Substitutions in a minibinder against a Chloroflexota DNA polymerase beta domain

The target is the DNA polymerase, beta domain protein region, from Chloroflexota.

Target sequence: MLARLRAIAAQIRRERDVEDIRVFGSLARGDATGTSDVDVLIIVRHSAEPDMVRRILSFLPYFDLDRGTDLLVYTRAELEQQLAAQNPFLHRIWRESLPL

Starting binder sequence: SEEERIAREAEEEIRKAIIRARELIGVLRDNYKKDPSPYGAALARAHLKKKFAEYLQRIMNKYGTPEARIKEALAEIERAIDENI

Predicted starting complex, target first:
């Protein structure tokens, strides 16, 4: 799974203006099963699209996998604001995440 | 029994799905509170409902969980989406 995700991340980096692509959740913690959902965090430098769901839908076709994908797409500014606000969910995601 | 173990594992996966749904609801709700958009909110609700319907379908397929339980869990998630986004 990680090798497939790294190939997808490389394709995204070639085609999109992204700052970081990370895996989180069970795959990042090392406790994923063969049926665990894949959790991915994408950080873009800028976005003309303020709606996170529209951003998610624009990246989702890259993740043609045999399992579900949780995809979150933040701008760098949004990520920094949420970390500064000490959002517990985002802090957990950021702390456990690993670069692809 | 093996049947009881399978049922307990399926229920744990359903609970994880409900918790994740509430976490994602929080992420998307904050997005629409700052910049209200009836179209964007409808898109977010549709996205989450589809996502968790597919997730719960995978649980049913893996564990053989009764369809009634899957529908019950999905209804709980859909209510949470509709009430908060």
């Amino acid at each position: 799974m990680l090798a497939r995700l790294r190939a997808i991340a490389a394709q995204i980096r070639r085609e999109r203006d992204v700052e970081d692509i990370r895996v989180f959740g069970s795959l990042a913690r090392g406790d994923a099963t063969g049926t665990s959902d894949v959790d991915v965090l994408i950080i873009v430098r800028h976005s003309a699209e303020p709606d996170m769901v529209r951003r998610i839908l624009s990246f989702l076709p890259y993740f043609d996998l045999d399992r579900g994908t949780d995809l979150l797409v933040y701008t760098r500014a949004e990520l920094e604001q949420q970390l500064a606000a000490q959002n517990p969910f985002l802090h957990r995601i950021w702390r456990e995440s690993l670069p692809l | 029994s093996e049947e009881e173990r399978i049922a307990r594992e399926a229920e744990e996966e359903i609970r994880k799905a409900i918790i994740r749904a509430r976490e994602l609801i929080g992420v998307l709700r904050d997005n629409y509170k700052k910049d209200p958009s009836p179209y964007g909110a409808a898109l977010a609700r549709a996205h989450l409902k589809k996502k968790f319907a597919e997730y719960l379908q995978r649980i049913m397929n893996k564990y053989g969980t009764p369809e009634a339980r899957i529908k019950e869990a999905l209804a709980e998630i859909e209510r949470a989406i509709d009430e908060n986004i």

All structures and binding effects here are predictions, not measurements, and may be mistaken.

The first mutant, Y39E in helix 2 of the binder, scores above the starting design. Tyrosine and glutamate both only graze the target's Arg54. A negative charge may suit the neighborhood of that arginine, but no salt bridge appears, so the contacts leave the gain largely unexplained. This mutant becomes the working design.

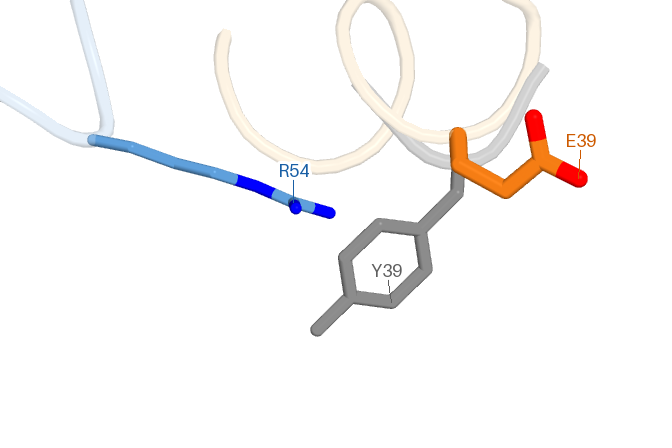
Y39E beside target Arg54, with the old side chain in gray, the new one in orange and the target in blue. The close-ups each come from a single predicted structure, whose polar contacts are dashed; the description keeps to bonds found in a majority of the models.

L24G, in helix 1, scores far below the working design. Binder Leu24, which lies against the target's Phe89 in the starting model, now only brushes target Asp70 and Leu72. With glycine, the binder cannot be placed reliably. Removing the side chain and making the backbone more flexible may unsettle the helix.

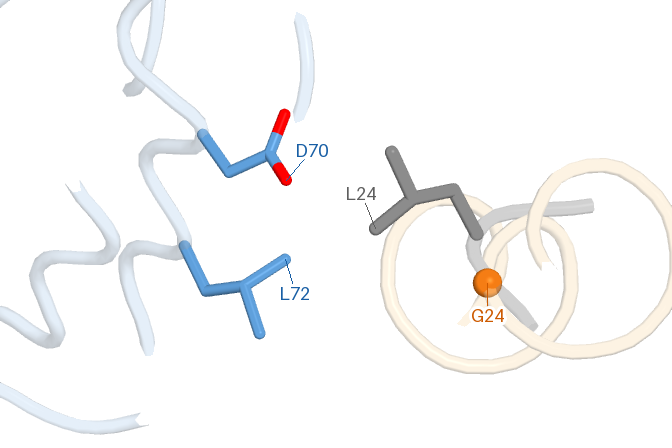
L24G overlaid on the earlier design's pose, near target Asp70 and Leu72.

L24V, at the same position, also scores far below the working design. Valine is still hydrophobic, yet the binding arrangement is again uncertain. Leucine's light contacts explain neither loss. Both replacements are smaller and less favorable in a helix, which suggests that Leu24 supports the binder's own structure.

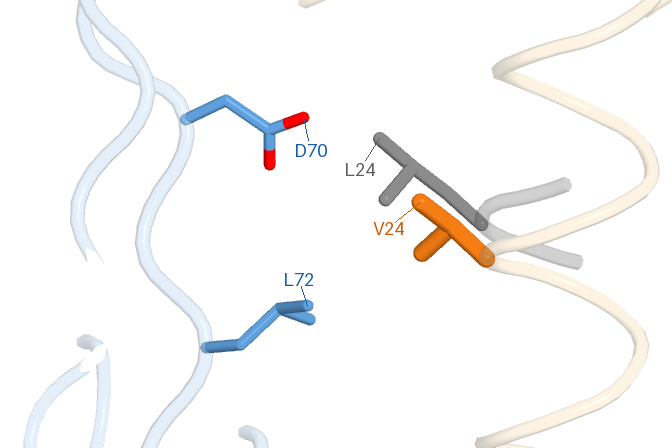
L24V with target Asp70 and Leu72.

With R58A in helix 2, the mutant scores far below the working design. Binder Arg58 forms a salt bridge with the target's Asp37. Alanine has neither the charge nor the reach for this, and the mutant gives no dependable model of the complex. The lost charge pair may contribute, though arginine could also matter to the binder's helix or overall charge.

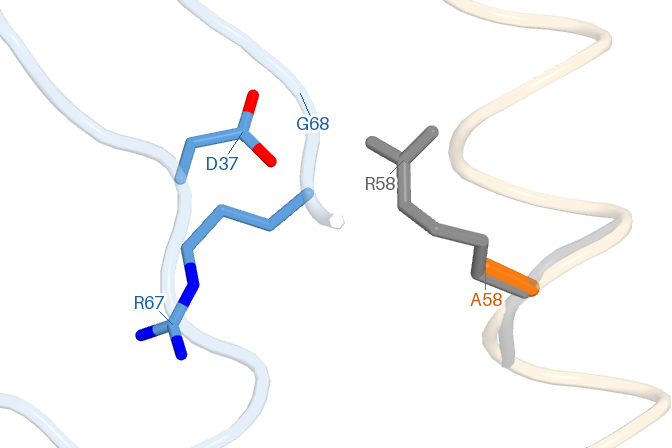
R58A superimposed on the earlier design's pose, with target Asp37, Arg67 and Gly68.

The helix 1 substitution R20L scores far below the working design. Binder Arg20 makes salt bridges to the target's Asp39 and Asp70, whereas the leucine mutant has no well-defined placement. A hydrocarbon side chain offers these carboxylates neither charge nor hydrogen bonds, a likely reason for the drop.

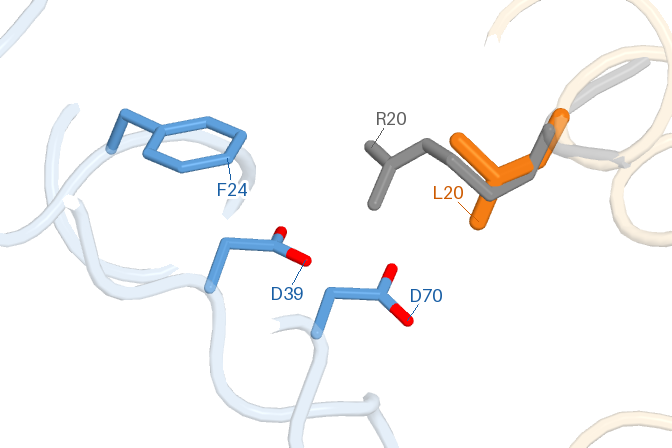
R20L laid over the earlier design's pose, with target Phe24, Asp39 and Asp70.

E23F, a turn further along helix 1, scores far below the working design. Binder Glu23 rests on the target's Phe89 and pairs with its Arg92. Phenylalanine keeps the Phe89 contact and reaches target Ile93, but gives up the salt bridge. Binder Lys51 also stops packing against target Asp70, and binder Lys62 loses its hydrogen bond to target Thr35. The extra hydrophobic contact apparently cannot repay these losses.

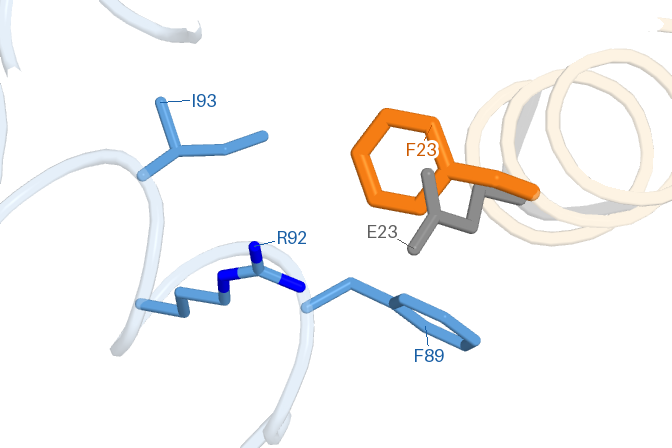
E23F among target Phe89, Arg92 and Ile93.

R20G scores far below the working design. Glycine removes the side chain that bridges target Asp39 and Asp70, and the binder's position becomes uncertain. Since a bulky neutral residue and a minimal one fare alike, the missing positive charge is a plausible common cause.

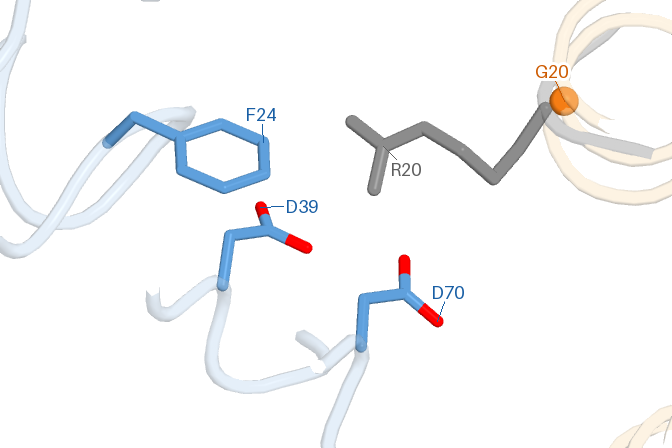
R20G overlaid on the earlier design's pose, with target Phe24, Asp39 and Asp70.

The mutant carrying D30T in helix 1 scores far below the working design. Binder Asp30 makes only glancing contact with the target's Gln82 and Asn87, yet with threonine no trustworthy complex emerges. The contacts do not account for this, although threonine's branching near the backbone may suit the helix poorly. The working design still carries only Y39E.

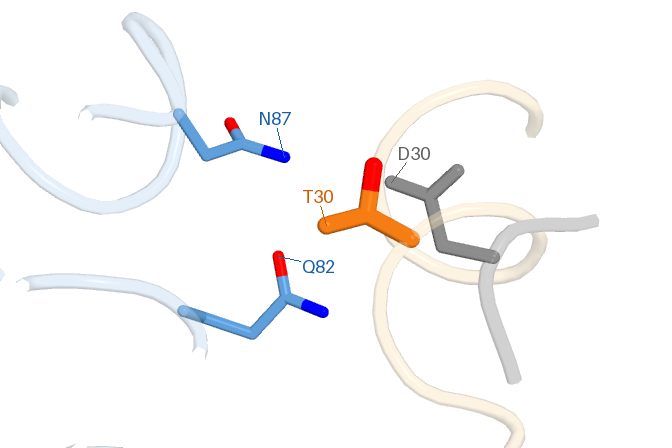
D30T placed on the earlier design's pose, near target Gln82 and Asn87.

H47Y, in helix 2, scores above the working design. Histidine packs only against the target's Val53, while the larger tyrosine ring also covers Ile56 and Leu57 on the same target helix. Fuller coverage of this hydrophobic patch probably explains the gain. The surroundings adjust as well: binder Asn31 gains hydrogen bonds to the backbone of target Pro50 and Met52, binder Tyr32 loses its hydrogen bond and packing with target Asp51, and binder Leu43 leaves target Leu57. H47Y joins Y39E in the working design.

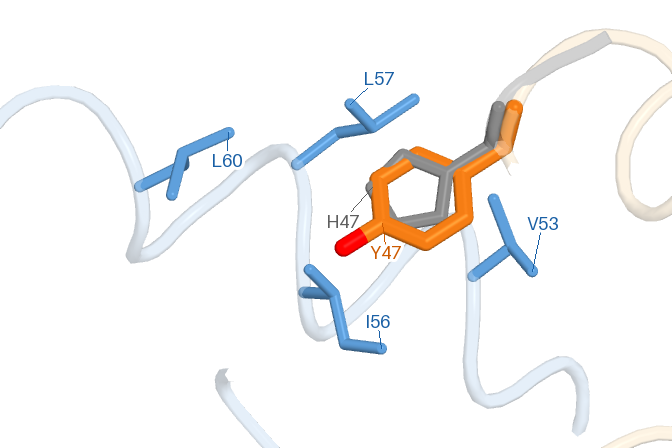
H47Y with target Val53, Ile56, Leu57 and Leu60.

V27L, in helix 1, scores about level with the working design. Valine sits against the target's Met52 and Phe89, and the longer leucine keeps Phe89 while exchanging Met52 for target Leu72 and Leu90. Binder Asp30 gains hydrogen bonds to target Gln82 and Asn87, but binder Asn31 loses its bonds to the target backbone and binder Asp35 comes off target Pro50. The gains and losses seem to cancel, and Val27 stays.

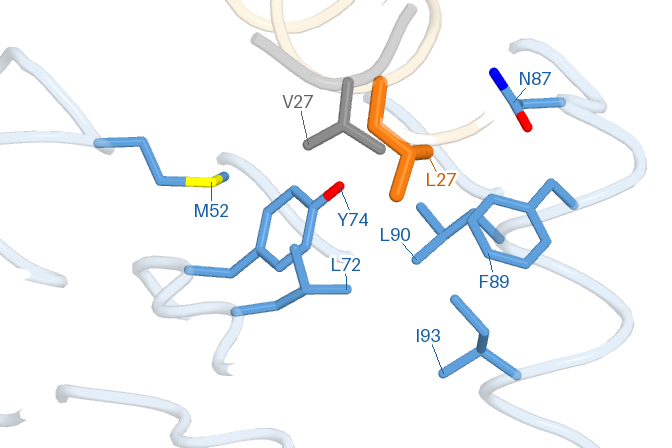
V27L among target Met52, Leu72, Phe89, Leu90 and their neighbors.

With Y32L, also in helix 1, the mutant scores above the working design. Binder Tyr32 has had no lasting target contact since H47Y, and leucine merely skims the target's Asp51, so the contacts offer little explanation. Leucine may favor the helix at a site where the aromatic ring is no longer used. The working design is now Y32L/Y39E/H47Y.

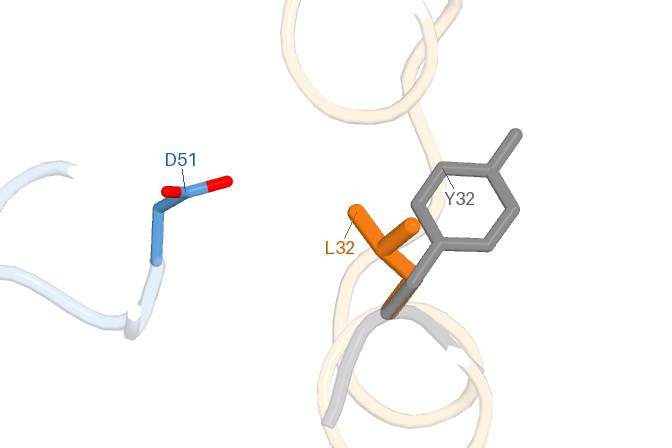
Y32L next to target Asp51.

N31W, at the adjacent position, scores far below the working design. Binder Asn31 hydrogen bonds to the backbone of the target's Pro50 and Met52, where a loop enters a helix, and also leans on Met52. Tryptophan keeps the Pro50 bond and spreads over target Met52, Arg55, Tyr74 and Glu78. However, the bond to Met52 disappears, as does binder Val27's contact with that residue. A compact amide seems to fit here better than a large ring.

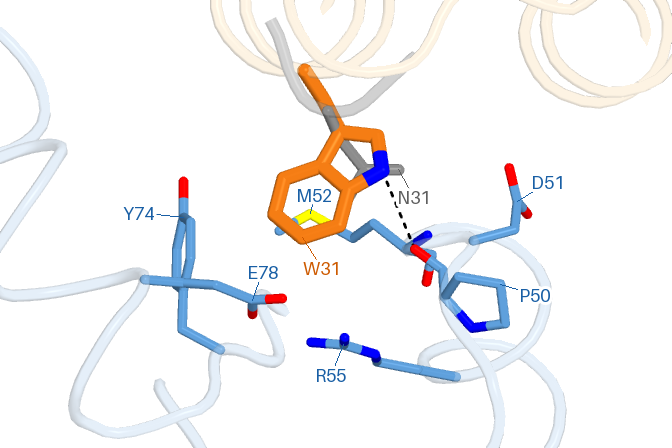
N31W with target Pro50, Asp51, Met52, Arg55, Tyr74 and Glu78.

Y55S, in helix 2, scores about the same as the working design. Tyrosine lies against the target's Asp37, which serine hardly reaches, and the salt bridge from binder Arg58 to Asp37 is lost too. Neither contact appears essential in this design, so the large drop with R58A cannot safely be attributed to that bridge alone. The substitution is not carried forward.

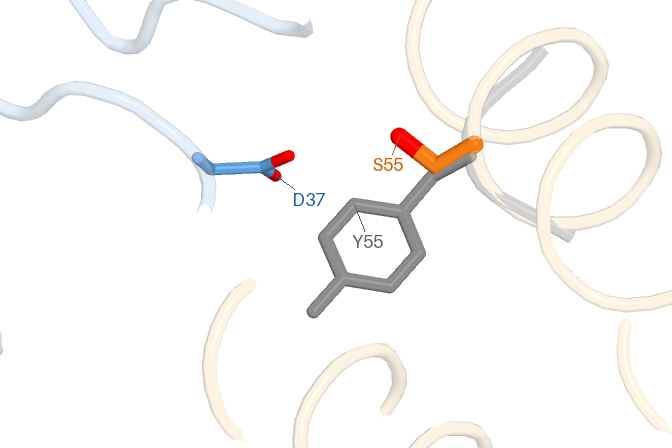
Y55S beside target Asp37.

R20K scores on a par with the working design. Lysine preserves the salt bridges to the target's Asp39 and Asp70 and avoids arginine's close approach to the like charge of target Arg92. Binder Lys51, meanwhile, loses its packing against Asp70. Taken with leucine and glycine, this suggests that position 20 needs a long, positive side chain more than arginine specifically. Arg20 is retained.

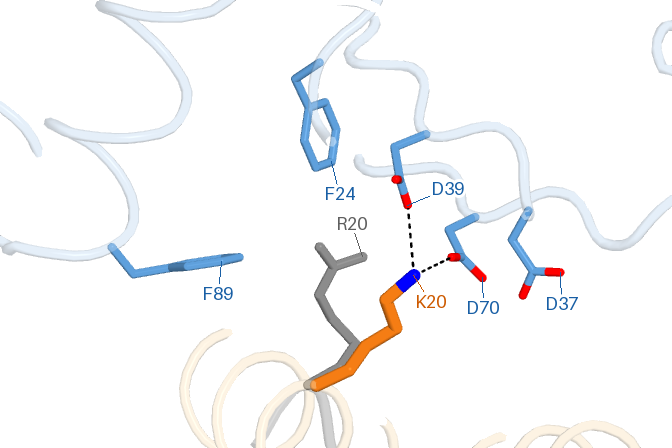
R20K with target Phe24, Asp37, Asp39, Asp70 and Phe89.

The helix 2 substitution K51R leaves the score essentially unchanged. Like lysine, arginine hydrogen bonds to the backbone of the target's Thr69 and both packs and pairs with target Asp70. It adds packing against Thr69, while binder Tyr55 leaves target Asp37 and binder Arg20 is no longer close to target Arg92. Either basic residue seems to suit this target strand, and the working design keeps Lys51.

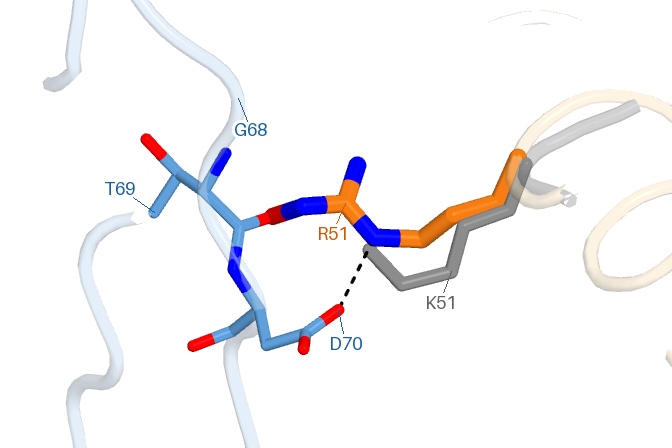
K51R alongside target Gly68, Thr69 and Asp70.

N31V scores far below the working design. Valine still touches the target's Met52, but its side chain cannot make asparagine's hydrogen bonds to the Pro50 and Met52 backbone. Binder Tyr55 also loses contact with target Asp37. Both valine and tryptophan lack the Met52 bond, which points to the value of a precise polar fit. V27L sheds these bonds without a penalty, perhaps because it gains others.

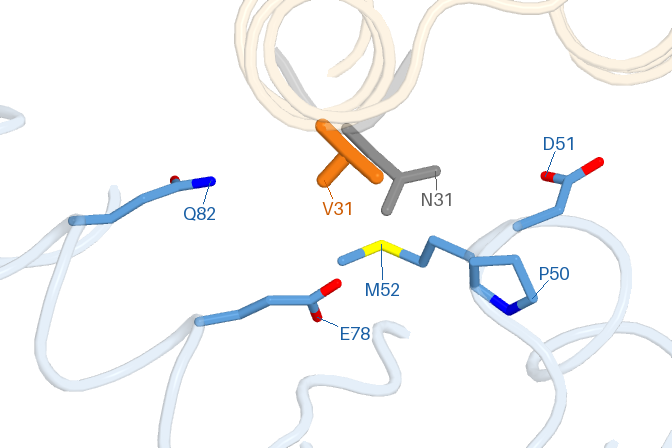
N31V with target Pro50, Asp51, Met52, Glu78 and Gln82.

With Y47V, the mutant scores below the working design. Valine keeps contact with the target's Val53 and Leu57 but falls short of Ile56, and binder Leu43 returns to Leu57. Histidine also misses Ile56, so tyrosine's advantage plausibly comes from spanning the whole patch.

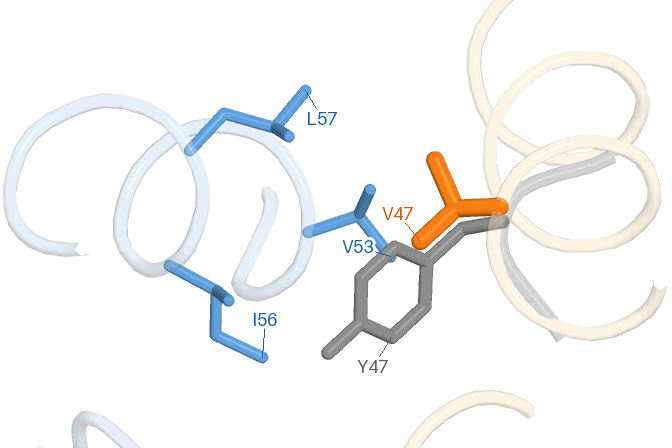
Y47V facing target Val53, Ile56 and Leu57.

The charge reversal R20E scores below the working design. The salt bridges to the target's Asp39 and Asp70 give way to a carboxylate close to Asp70. Binder Lys51 loses its hydrogen bond to target Thr69 and its packing against Asp70, and binder Tyr55 leaves target Asp37. Repulsion fits the decline, but does not explain why it is milder than with leucine or glycine, which were tried on an earlier working design.

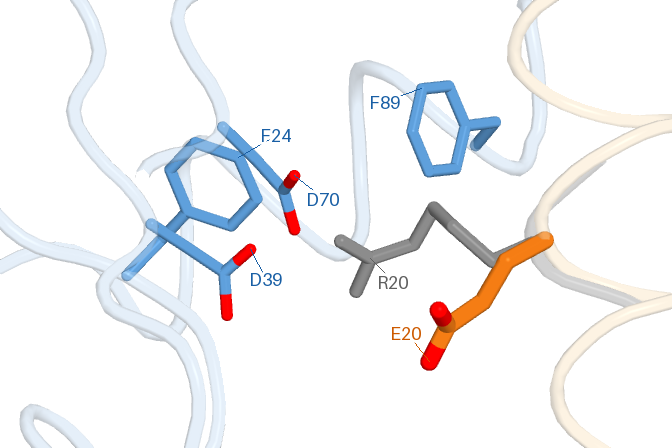
R20E with target Phe24, Asp39, Asp70 and Phe89.

E23K scores far below the working design. Lysine still rests on the target's Phe89, but puts a positive charge beside target Arg92, where glutamate forms a salt bridge. Binder Arg20 is no longer near Arg92, which evidently does not compensate. Lysine and phenylalanine both keep Phe89 and lose the bridge, so the negative charge is probably what matters at position 23.

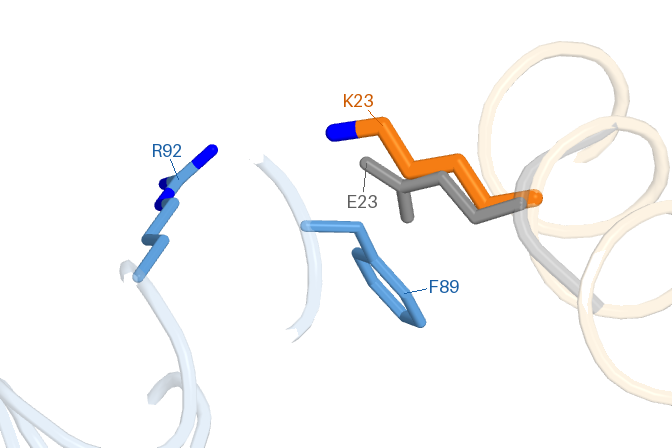
E23K beside target Phe89 and Arg92.

The best design overall is Y32L/Y39E/H47Y. It scores far above the starting design, and its interface is predicted with confidence.

Final binder sequence: SEEERIAREAEEEIRKAIIRARELIGVLRDNLKKDPSPEGAALARAYLKKKFAEYLQRIMNKYGTPEARIKEALAEIERAIDENI

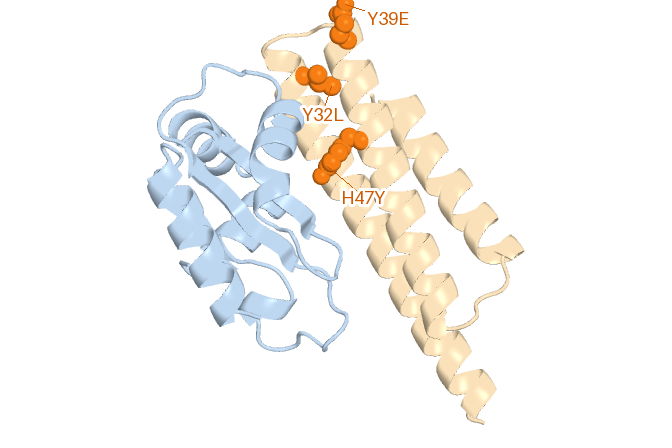
The final complex, with the target in pale blue, the binder in pale orange and the Y32L/Y39E/H47Y side chains as orange spheres.

The predictions favor a binder that matches this target's charges. Position 20 does best with arginine or lysine facing target Asp39 and Asp70, and either serves at position 51 against target Thr69 and Asp70. Glutamate is favored at position 23, where it lies on target Phe89 and pairs with Arg92. Binder Arg58, near target Asp37, is strongly preferred to alanine, although its salt bridge and the ring of binder Tyr55 can be lost at little predicted cost.

Around the target helix that begins at Met52, the predictions favor a large aromatic side chain at binder position 47, with tyrosine covering target Val53, Ile56 and Leu57. They also favor a small amide at position 31 to bond to the target backbone, and valine or leucine at position 27 against target Phe89. At the margins, binder Leu32 and Glu39 are preferred to tyrosine for reasons the contacts leave open.

For predicted binding, the changes to avoid are removing or reversing the charges at positions 20 and 23, putting a bulky or nonpolar residue at 31, and shrinking the side chain at 47. Light contact does not make a position free to change: glycine or valine in place of binder Leu24, and threonine in place of binder Asp30, all carry large predicted penalties.